# Recognition of a Helical Surface on a TetR/AcrR Regulator

The target was a TetR/AcrR family transcriptional regulator from Rhodobacterales.

Target sequence: MTRKRLTREDWIKAGLKALAKRGPSALAVEPLAREMETTKGSFYWHFKDLPDFQGEVAQEWKRQAAGALVETLEAEGGHSVKLREIARSGGSAKLEPAMRAWAKESGAAARAVSEIDGLRLDATYALLREMGISNRELSHALYAAAIGLEQISPNGKVDGNVMGELVDLVLALR

Starting minibinder, 66 residues: VKYTLEDLRDLYEAGEVDEDVEAVLSFADILRENGISERSIRRFASVFQSVIEDVFERYRRRRRRR

Backbone model:
Amino acid sequence: MTRKRLTREDWIKAGLKALAKRGPSALAVEPLAREMETTKGSFYWHFKDLPDFQGEVAQEWKRQAAGALVETLEAEGGHSVKLREIARSGGSAKLEPAMRAWAKESGAAARAVSEIDGLRLDATYALLREMGISNRELSHALYAAAIGLEQISPNGKVDGNVMGELVDLVLALR
Amino acid sequence: VKYTLEDLRDLYEAGEVDEDVEAVLSFADILRENGISERSIRRFASVFQSVIEDVFERYRRRRRRR
């Protein structure tokens, strides 16, 4: 019946999509209202101000990333398979780099990325410990490589074979 | 499962705190804040078992005279 009744969640999803597509500068009221074919008034009905909205966008990314980590850890398969998938966020391949770029200029984004990095590092260390490696430096290096491979890969796509070779190398060190 | 997250939280509340205790409990708390079910959070105990066992070994050593 209503032609365009936008929810708080609709705005947050649009923010994540815009962030992945156009980067952090896309998280502004007027560009988003234009893209969603609505008004600034509709935005302020749901959010106190732009920082409030941006905080919610960062939180939603964090929720998605935490969920993706859980799915990886609960999946069938050995610990080495899970290590190769530890940095999967479950969203657009462009979203992780956009979040990290945004973290350089937003405290909310920086906190969200820092918390997810902490979760993934802890999971990496725990998986390595189950496989007989108790070296936190190796767990940090392995995770950093997973994140970094997206940055140096054409089109942002990471070949799972590269992570597999690195995991095999780390396991061979003992 | 030899030790549960509840066992670890009991240890923390008793004042036995170190980096590993805080890391595992913080991991669980962050997952909970992000809508992960308690069932899934408990299942992660198996992933952290070596870390948790090391915590309890250190705790037992401090309580024994050797």

The site lay across target helices, where nonpolar Val70, Leu73, Leu119, Ala126 and Leu127 were bordered by charged Glu74, Glu115, Asp122, Arg129 and Glu130. The binder met it with helices 2 and 3 and the loop between them.

Every verdict on binding, like every structure, came from computation rather than measurement. Each mutant was made from and compared with the best design so far, and mutations were carried forward only where stated.

## 1. Leucine in place of Phe48

Phe48, on binder helix 3, rested against target Asp122 and Ala126. Leucine in its place was expected to hurt. The mutant could not be placed reliably on the target, perhaps because leucine lacked the ring's broad packing surface.

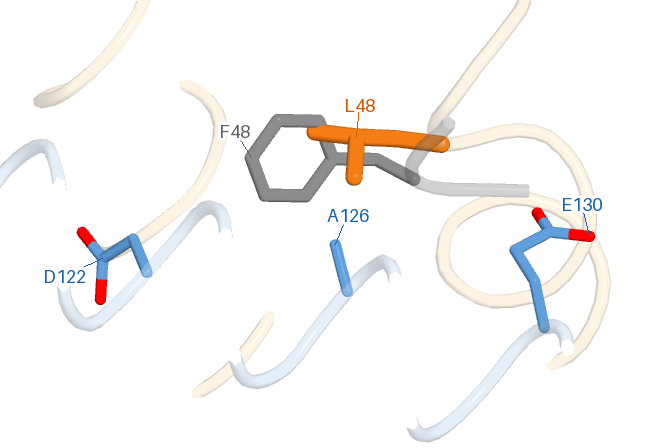
Leucine (orange) in place of binder Phe48 (gray), with target Asp122, Ala126 and Glu130 (blue). These views use one predicted model apiece and draw its polar contacts as dashes; some don't hold up in repeat predictions, and the text doesn't count them.

## 2. Valine in place of Ala23, asparagine in place of Gln49

Binder Ala23, on helix 2, grazed target Asp122, while Gln49, on helix 3, made a backbone hydrogen bond to target Glu130. Predicted binding was essentially unchanged. Asn49 kept that bond, and binder Asn34 gained one to target Glu115. Val23 settled against Asp122 as binder Phe48 left it, so gains and losses may have cancelled.

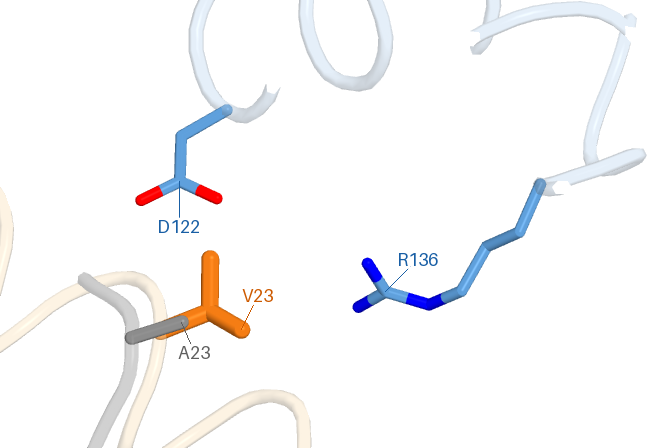
Valine in place of binder Ala23, with target Asp122 and Arg136.

## 3. Tryptophan in place of Phe44

Phe44, on binder helix 3, lay against target Val70 and Leu73. Enlarging it to tryptophan was expected to hurt. No dependable pose emerged, suggesting that this nonpolar patch had too little room for a double ring.

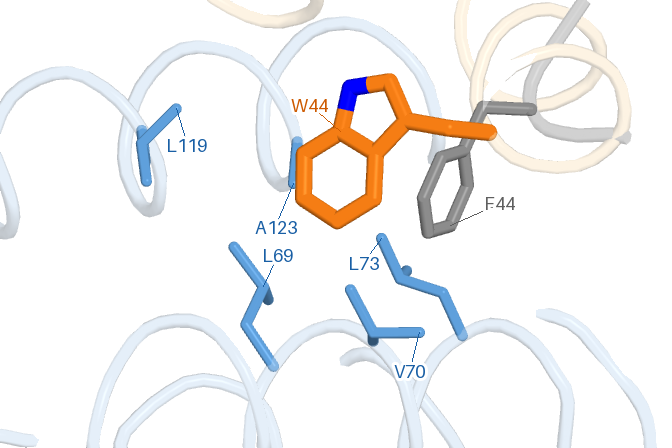
Tryptophan in place of binder Phe44, overlaid on the earlier design's pose, with target Leu69, Val70, Leu73, Leu119 and Ala123.

## 4. Phenylalanine in place of Ile36

From the binder's loop, Ile36 touched target Val70. The prediction was that phenylalanine would hurt. The binder's placement became uncertain; a rigid ring may have fitted this corner less well than a compact, branched side chain.

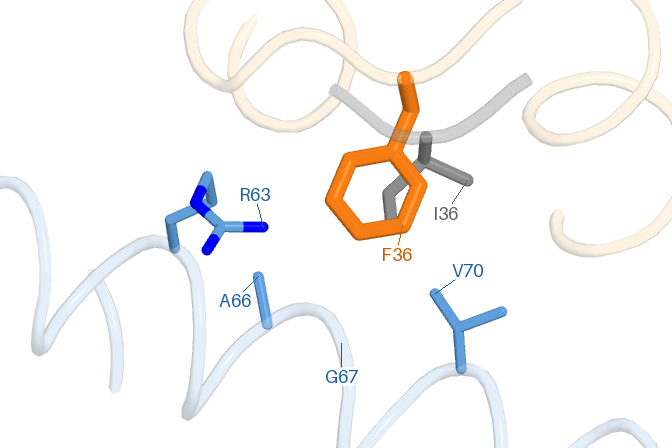
Phenylalanine in place of binder Ile36, with target Arg63, Ala66, Gly67 and Val70.

## 5. Phenylalanine in place of Glu16, isoleucine in place of Val51

Glu16, in a binder loop, had no lasting contact, whereas Val51, on helix 3, touched target Tyr125 and Arg129. Together the mutations were expected to help, and both were carried forward.

Ile51 additionally reached target Ala126, binder Asn34 gained a hydrogen bond to target Glu115, and Phe16 found no steady partner. Isoleucine's extra carbon plausibly filled a gap, although neither mutation was tested alone.

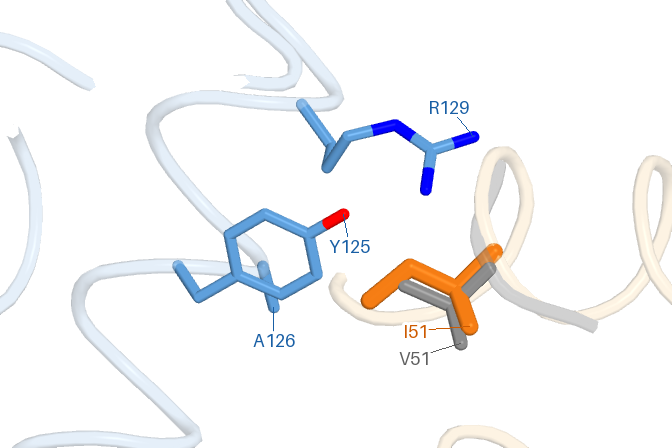
Isoleucine in place of binder Val51, with target Tyr125, Ala126 and Arg129.

## 6. Tryptophan in place of Glu19

In the best design so far, Glu19 on helix 2 lay against target Arg136 and formed a salt bridge with it. Tryptophan here was expected to hurt. It still touched the arginine, but apparently could not make up for the missing charge pair.

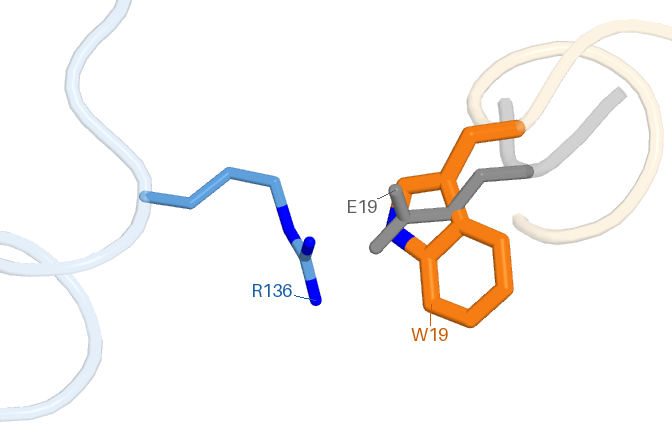
Tryptophan in place of binder Glu19, with target Arg136.

## 7. Glutamine in place of Asp54

Asp54, on binder helix 3, formed a salt bridge with target Arg129. The neutral amide hurt predicted binding. Gln54 offered Arg129 a hydrogen bond, probably a poorer substitute, and binder Ser50 stopped packing against that arginine.

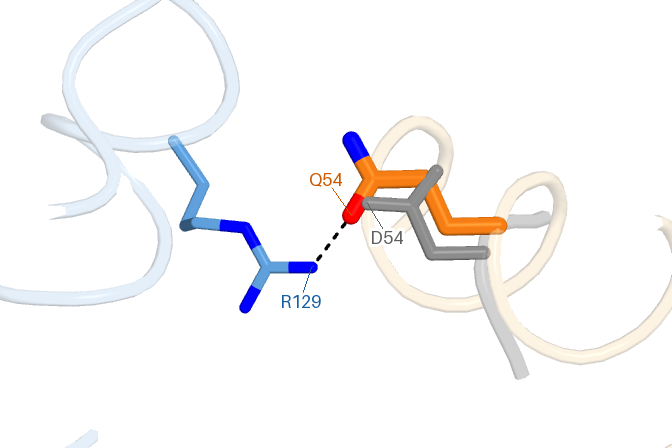
Glutamine in place of binder Asp54, with target Arg129.

## 8. Leucine in place of Phe48, proline in place of Ser50

On binder helix 3, Phe48 touched target Asp122 and Ala126. Ser50 leaned on target Arg129 and made hydrogen bonds, one involving backbone, to target Glu130. This pair was expected to hurt badly.

No reliable complex was modelled. Leucine had already been unfavorable alone, and proline, lacking both a hydroxyl and a backbone NH, may have removed hydrogen bonds and distorted the helix.

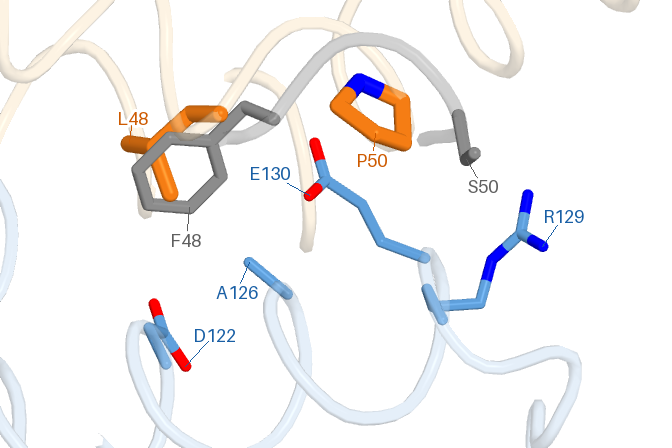
Proline in place of binder Ser50 and leucine in place of Phe48, with target Asp122, Ala126, Arg129 and Glu130.

## 9. Histidine in place of Val47

Val47, on binder helix 3, nestled against target Ala126 and Leu127. Histidine was expected to hurt.

His47 touched target Leu73 and Glu130, hydrogen-bonding to Glu130 and the Leu73 backbone, and binder Ser50 gained a bond to target Arg129. However, binder Gln49 and Ser50 lost their bonds to Glu130. The new contacts seemingly displaced a more favorable arrangement.

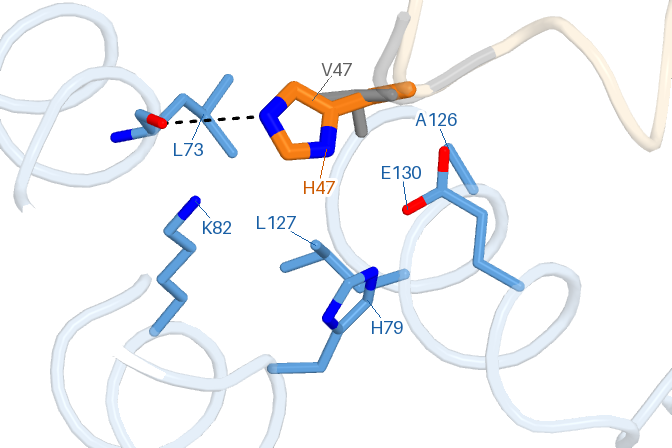
Histidine in place of binder Val47, with target Leu73, Ala126, Leu127 and Glu130.

## 10. Asparagine in place of Ile36, histidine in place of Val47

The binder's loop residue Ile36 covered target Val70, and Val47 on helix 3 covered target Ala126 and Leu127. Changing both was expected to hurt severely. The pose was left unresolved, possibly because polar groups now faced two nonpolar patches. Histidine alone had done less harm, which implicated asparagine too.

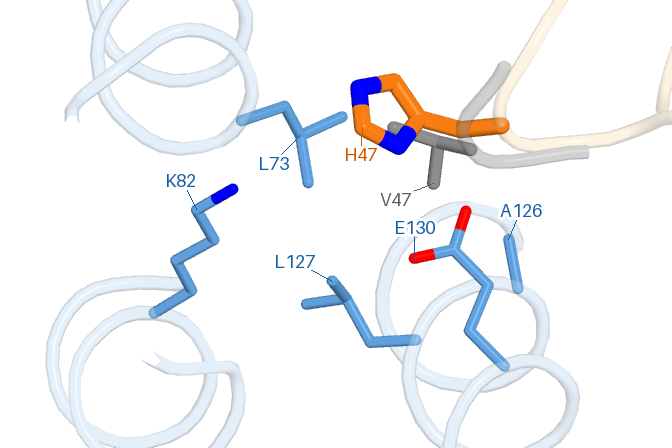
Histidine in place of binder Val47, with target Leu73, Lys82, Ala126, Leu127 and Glu130.

## 11. Valine in place of Glu19, tyrosine in place of Phe48

Glu19, on binder helix 2, paired with target Arg136, while Phe48, on helix 3, touched target Asp122 and Ala126. The combination hurt computed binding. Val19 had no stable contact, and Tyr48 retained only Ala126. The lost salt bridge, the added hydroxyl or both could have been responsible.

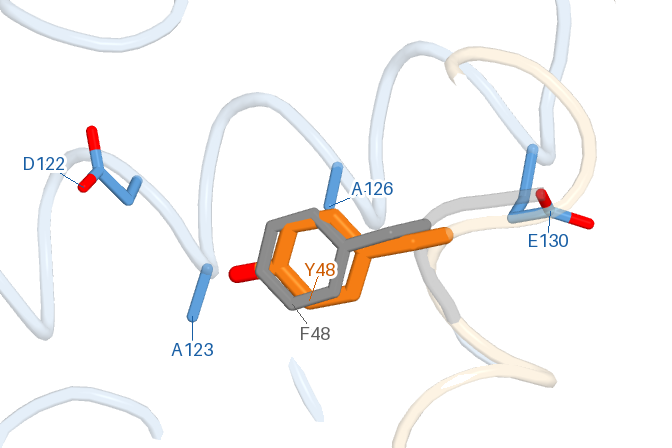
Tyrosine in place of binder Phe48, with target Asp122, Ala123, Ala126 and Glu130.

## 12. Serine in place of Phe27

Phe27, on binder helix 2, pressed against target Leu69 and Leu119. Serine was expected to help greatly, and this mutant became the best design so far.

Ser27 hydrogen-bonded to target Asp122, while binder Gln49 lost its backbone bond to target Glu130. That exchange hardly explained so large a gain. The ring may have crowded the interface, where a small hydroxyl better suited the nearby carboxylate.

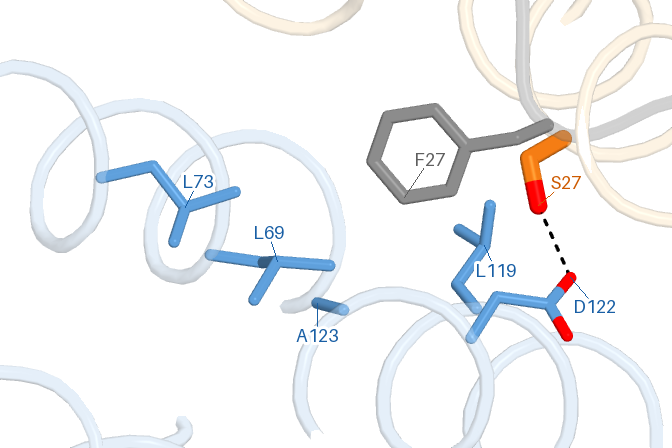
Serine in place of binder Phe27, with target Leu69, Leu119 and Asp122.

## 13. Phenylalanine in place of Val24, leucine in place of Phe44

Val24, on binder helix 2, had no persistent contact, and Phe44, on helix 3, now touched target Leu73. The two mutations were expected to help, and both were kept.

Phe24 remained without a steady partner, and Leu44 held Leu73, joined by binder Phe48. Binder Val47 left target Ala126 for Lys82 and a backbone hydrogen bond to His79, while binder Glu19 and Asp20 lost contacts with target Arg136. The smaller leucine may have let helix 3 resettle, but this mutant could not separate the two mutations.

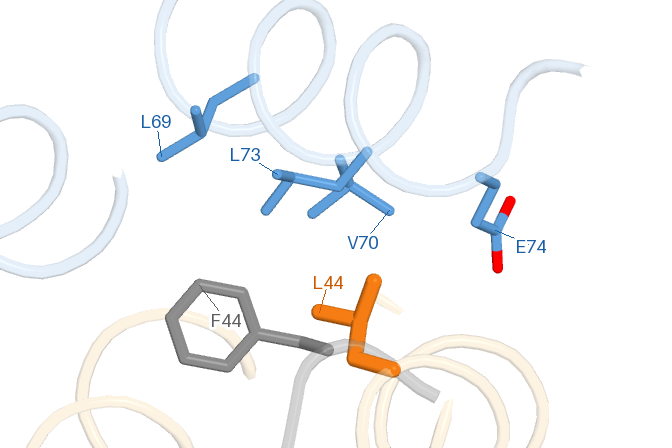
Leucine in place of binder Phe44, with target Leu69, Val70, Leu73 and Glu74.

## 14. Serine in place of Ala23, alanine in place of Ser26

Neither residue, both on binder helix 2, consistently touched the target. Swapping them was expected to make little difference.

Ser23 hydrogen-bonded to target Asp122, and binder Asp20 moved from target Arg129 to Tyr125 and Arg136. Hydrogen bonds to target Glu115 and His79 disappeared, so the trade was apparently even.

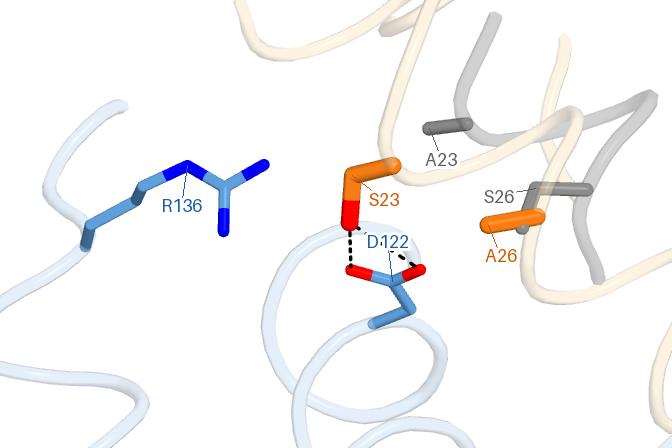
Serine in place of binder Ala23 and alanine in place of Ser26, with target Asp122 and Arg136.

## 15. Valine in place of Leu31

Leu31, on binder helix 2, spanned target Val70 and Leu119. Shortening it was expected to hurt.

Val31 kept both partners, and binder Glu33 moved clear of the like-charged target Glu115, but binder Val47 lost target His79 and Lys82. Leucine's longer reach may have helped to seat the whole binder.

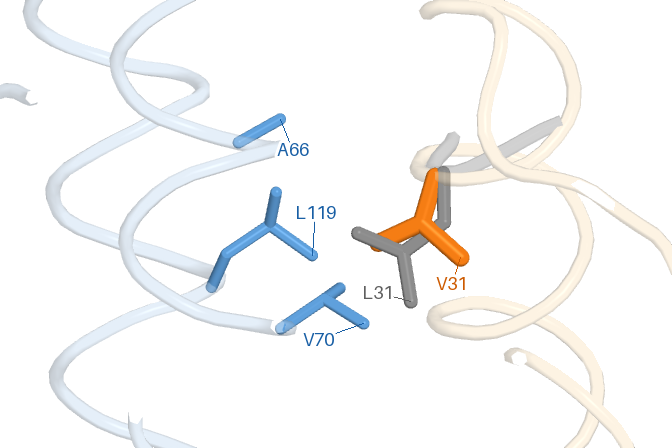
Valine in place of binder Leu31, with target Ala66, Val70 and Leu119.

## 16. Threonine in place of Ile30

Ile30, on binder helix 2, touched target Glu115 and Leu119. Threonine was expected neither to help nor to hurt, so isoleucine stayed. Both contacts survived, suggesting that a similarly branched side chain sufficed at this partly polar edge.

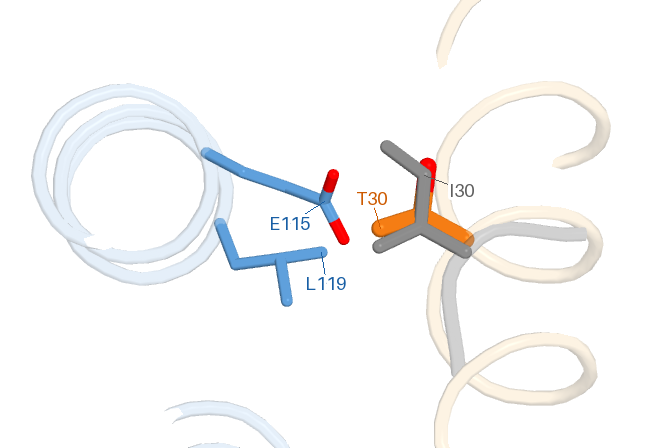
Threonine in place of binder Ile30, with target Glu115 and Leu119.

## 17. Threonine in place of Ile30, phenylalanine in place of Leu44

Ile30, on binder helix 2, met target Glu115 and Leu119, and Leu44, on helix 3, met target Leu73. Together the mutations were expected to hurt greatly.

Thr30 kept only Leu119, while Phe44 still touched Leu73. Among other shifts, binder Arg43 traded its salt bridge with target Glu74 for simple packing, and binder Asn34 lost its bond to Glu115. Since threonine alone was neutral, the restored ring was the likely cause, perhaps through crowding.

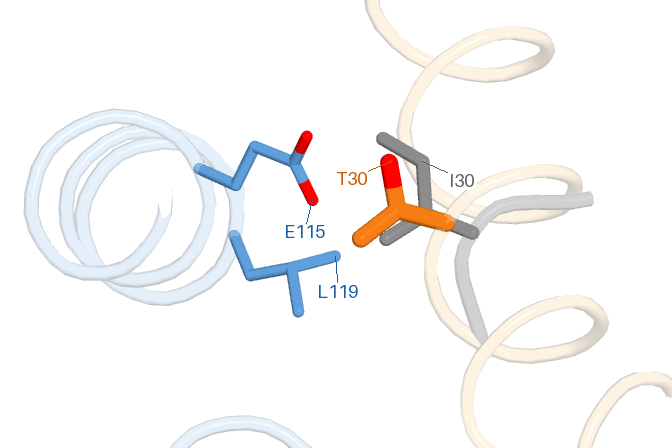
Threonine in place of binder Ile30 in the double mutant, with target Glu115 and Leu119.

## The resulting design

Mutant 13 was the best overall, with a confidently modelled interface and far better predicted binding than the start. It carried Phe16, Phe24, Ser27, Leu44 and Ile51.

Final sequence: VKYTLEDLRDLYEAGFVDEDVEAFLSSADILRENGISERSIRRLASVFQSIIEDVFERYRRRRRRR

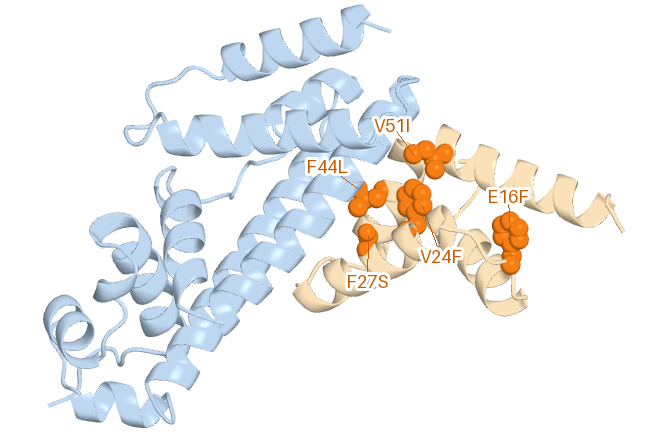
The final complex, with the target pale blue, the binder pale orange and side chains that differ from the start as orange spheres.

## What the predictions favored

The predictions favored medium-sized aliphatic side chains on the nonpolar surface: binder Leu31 and Ile36 at target Val70, Leu44 at target Leu73, and Ile51 at target Ala126. Binder position 47 did better with valine than histidine, position 48 with phenylalanine than leucine, and position 27 far better with serine than phenylalanine. Position 30 tolerated threonine.

Around this core, binder Ser40 and Arg43 engaged target Glu74, Asn34 engaged target Glu115, and Gln49 and Ser50 held target Glu130. Acidic residues were favored near the target's arginines, although partners shifted: in the final model binder Asp20, rather than Asp54, paired with Arg129. Ser27's hydrogen bond was also no longer evident.

The predictions argued against rings at binder positions 27, 36 and 44, shortening Leu31, removing the charge at 19 or 54 and, from double mutants only, asparagine at 36 or proline at 50.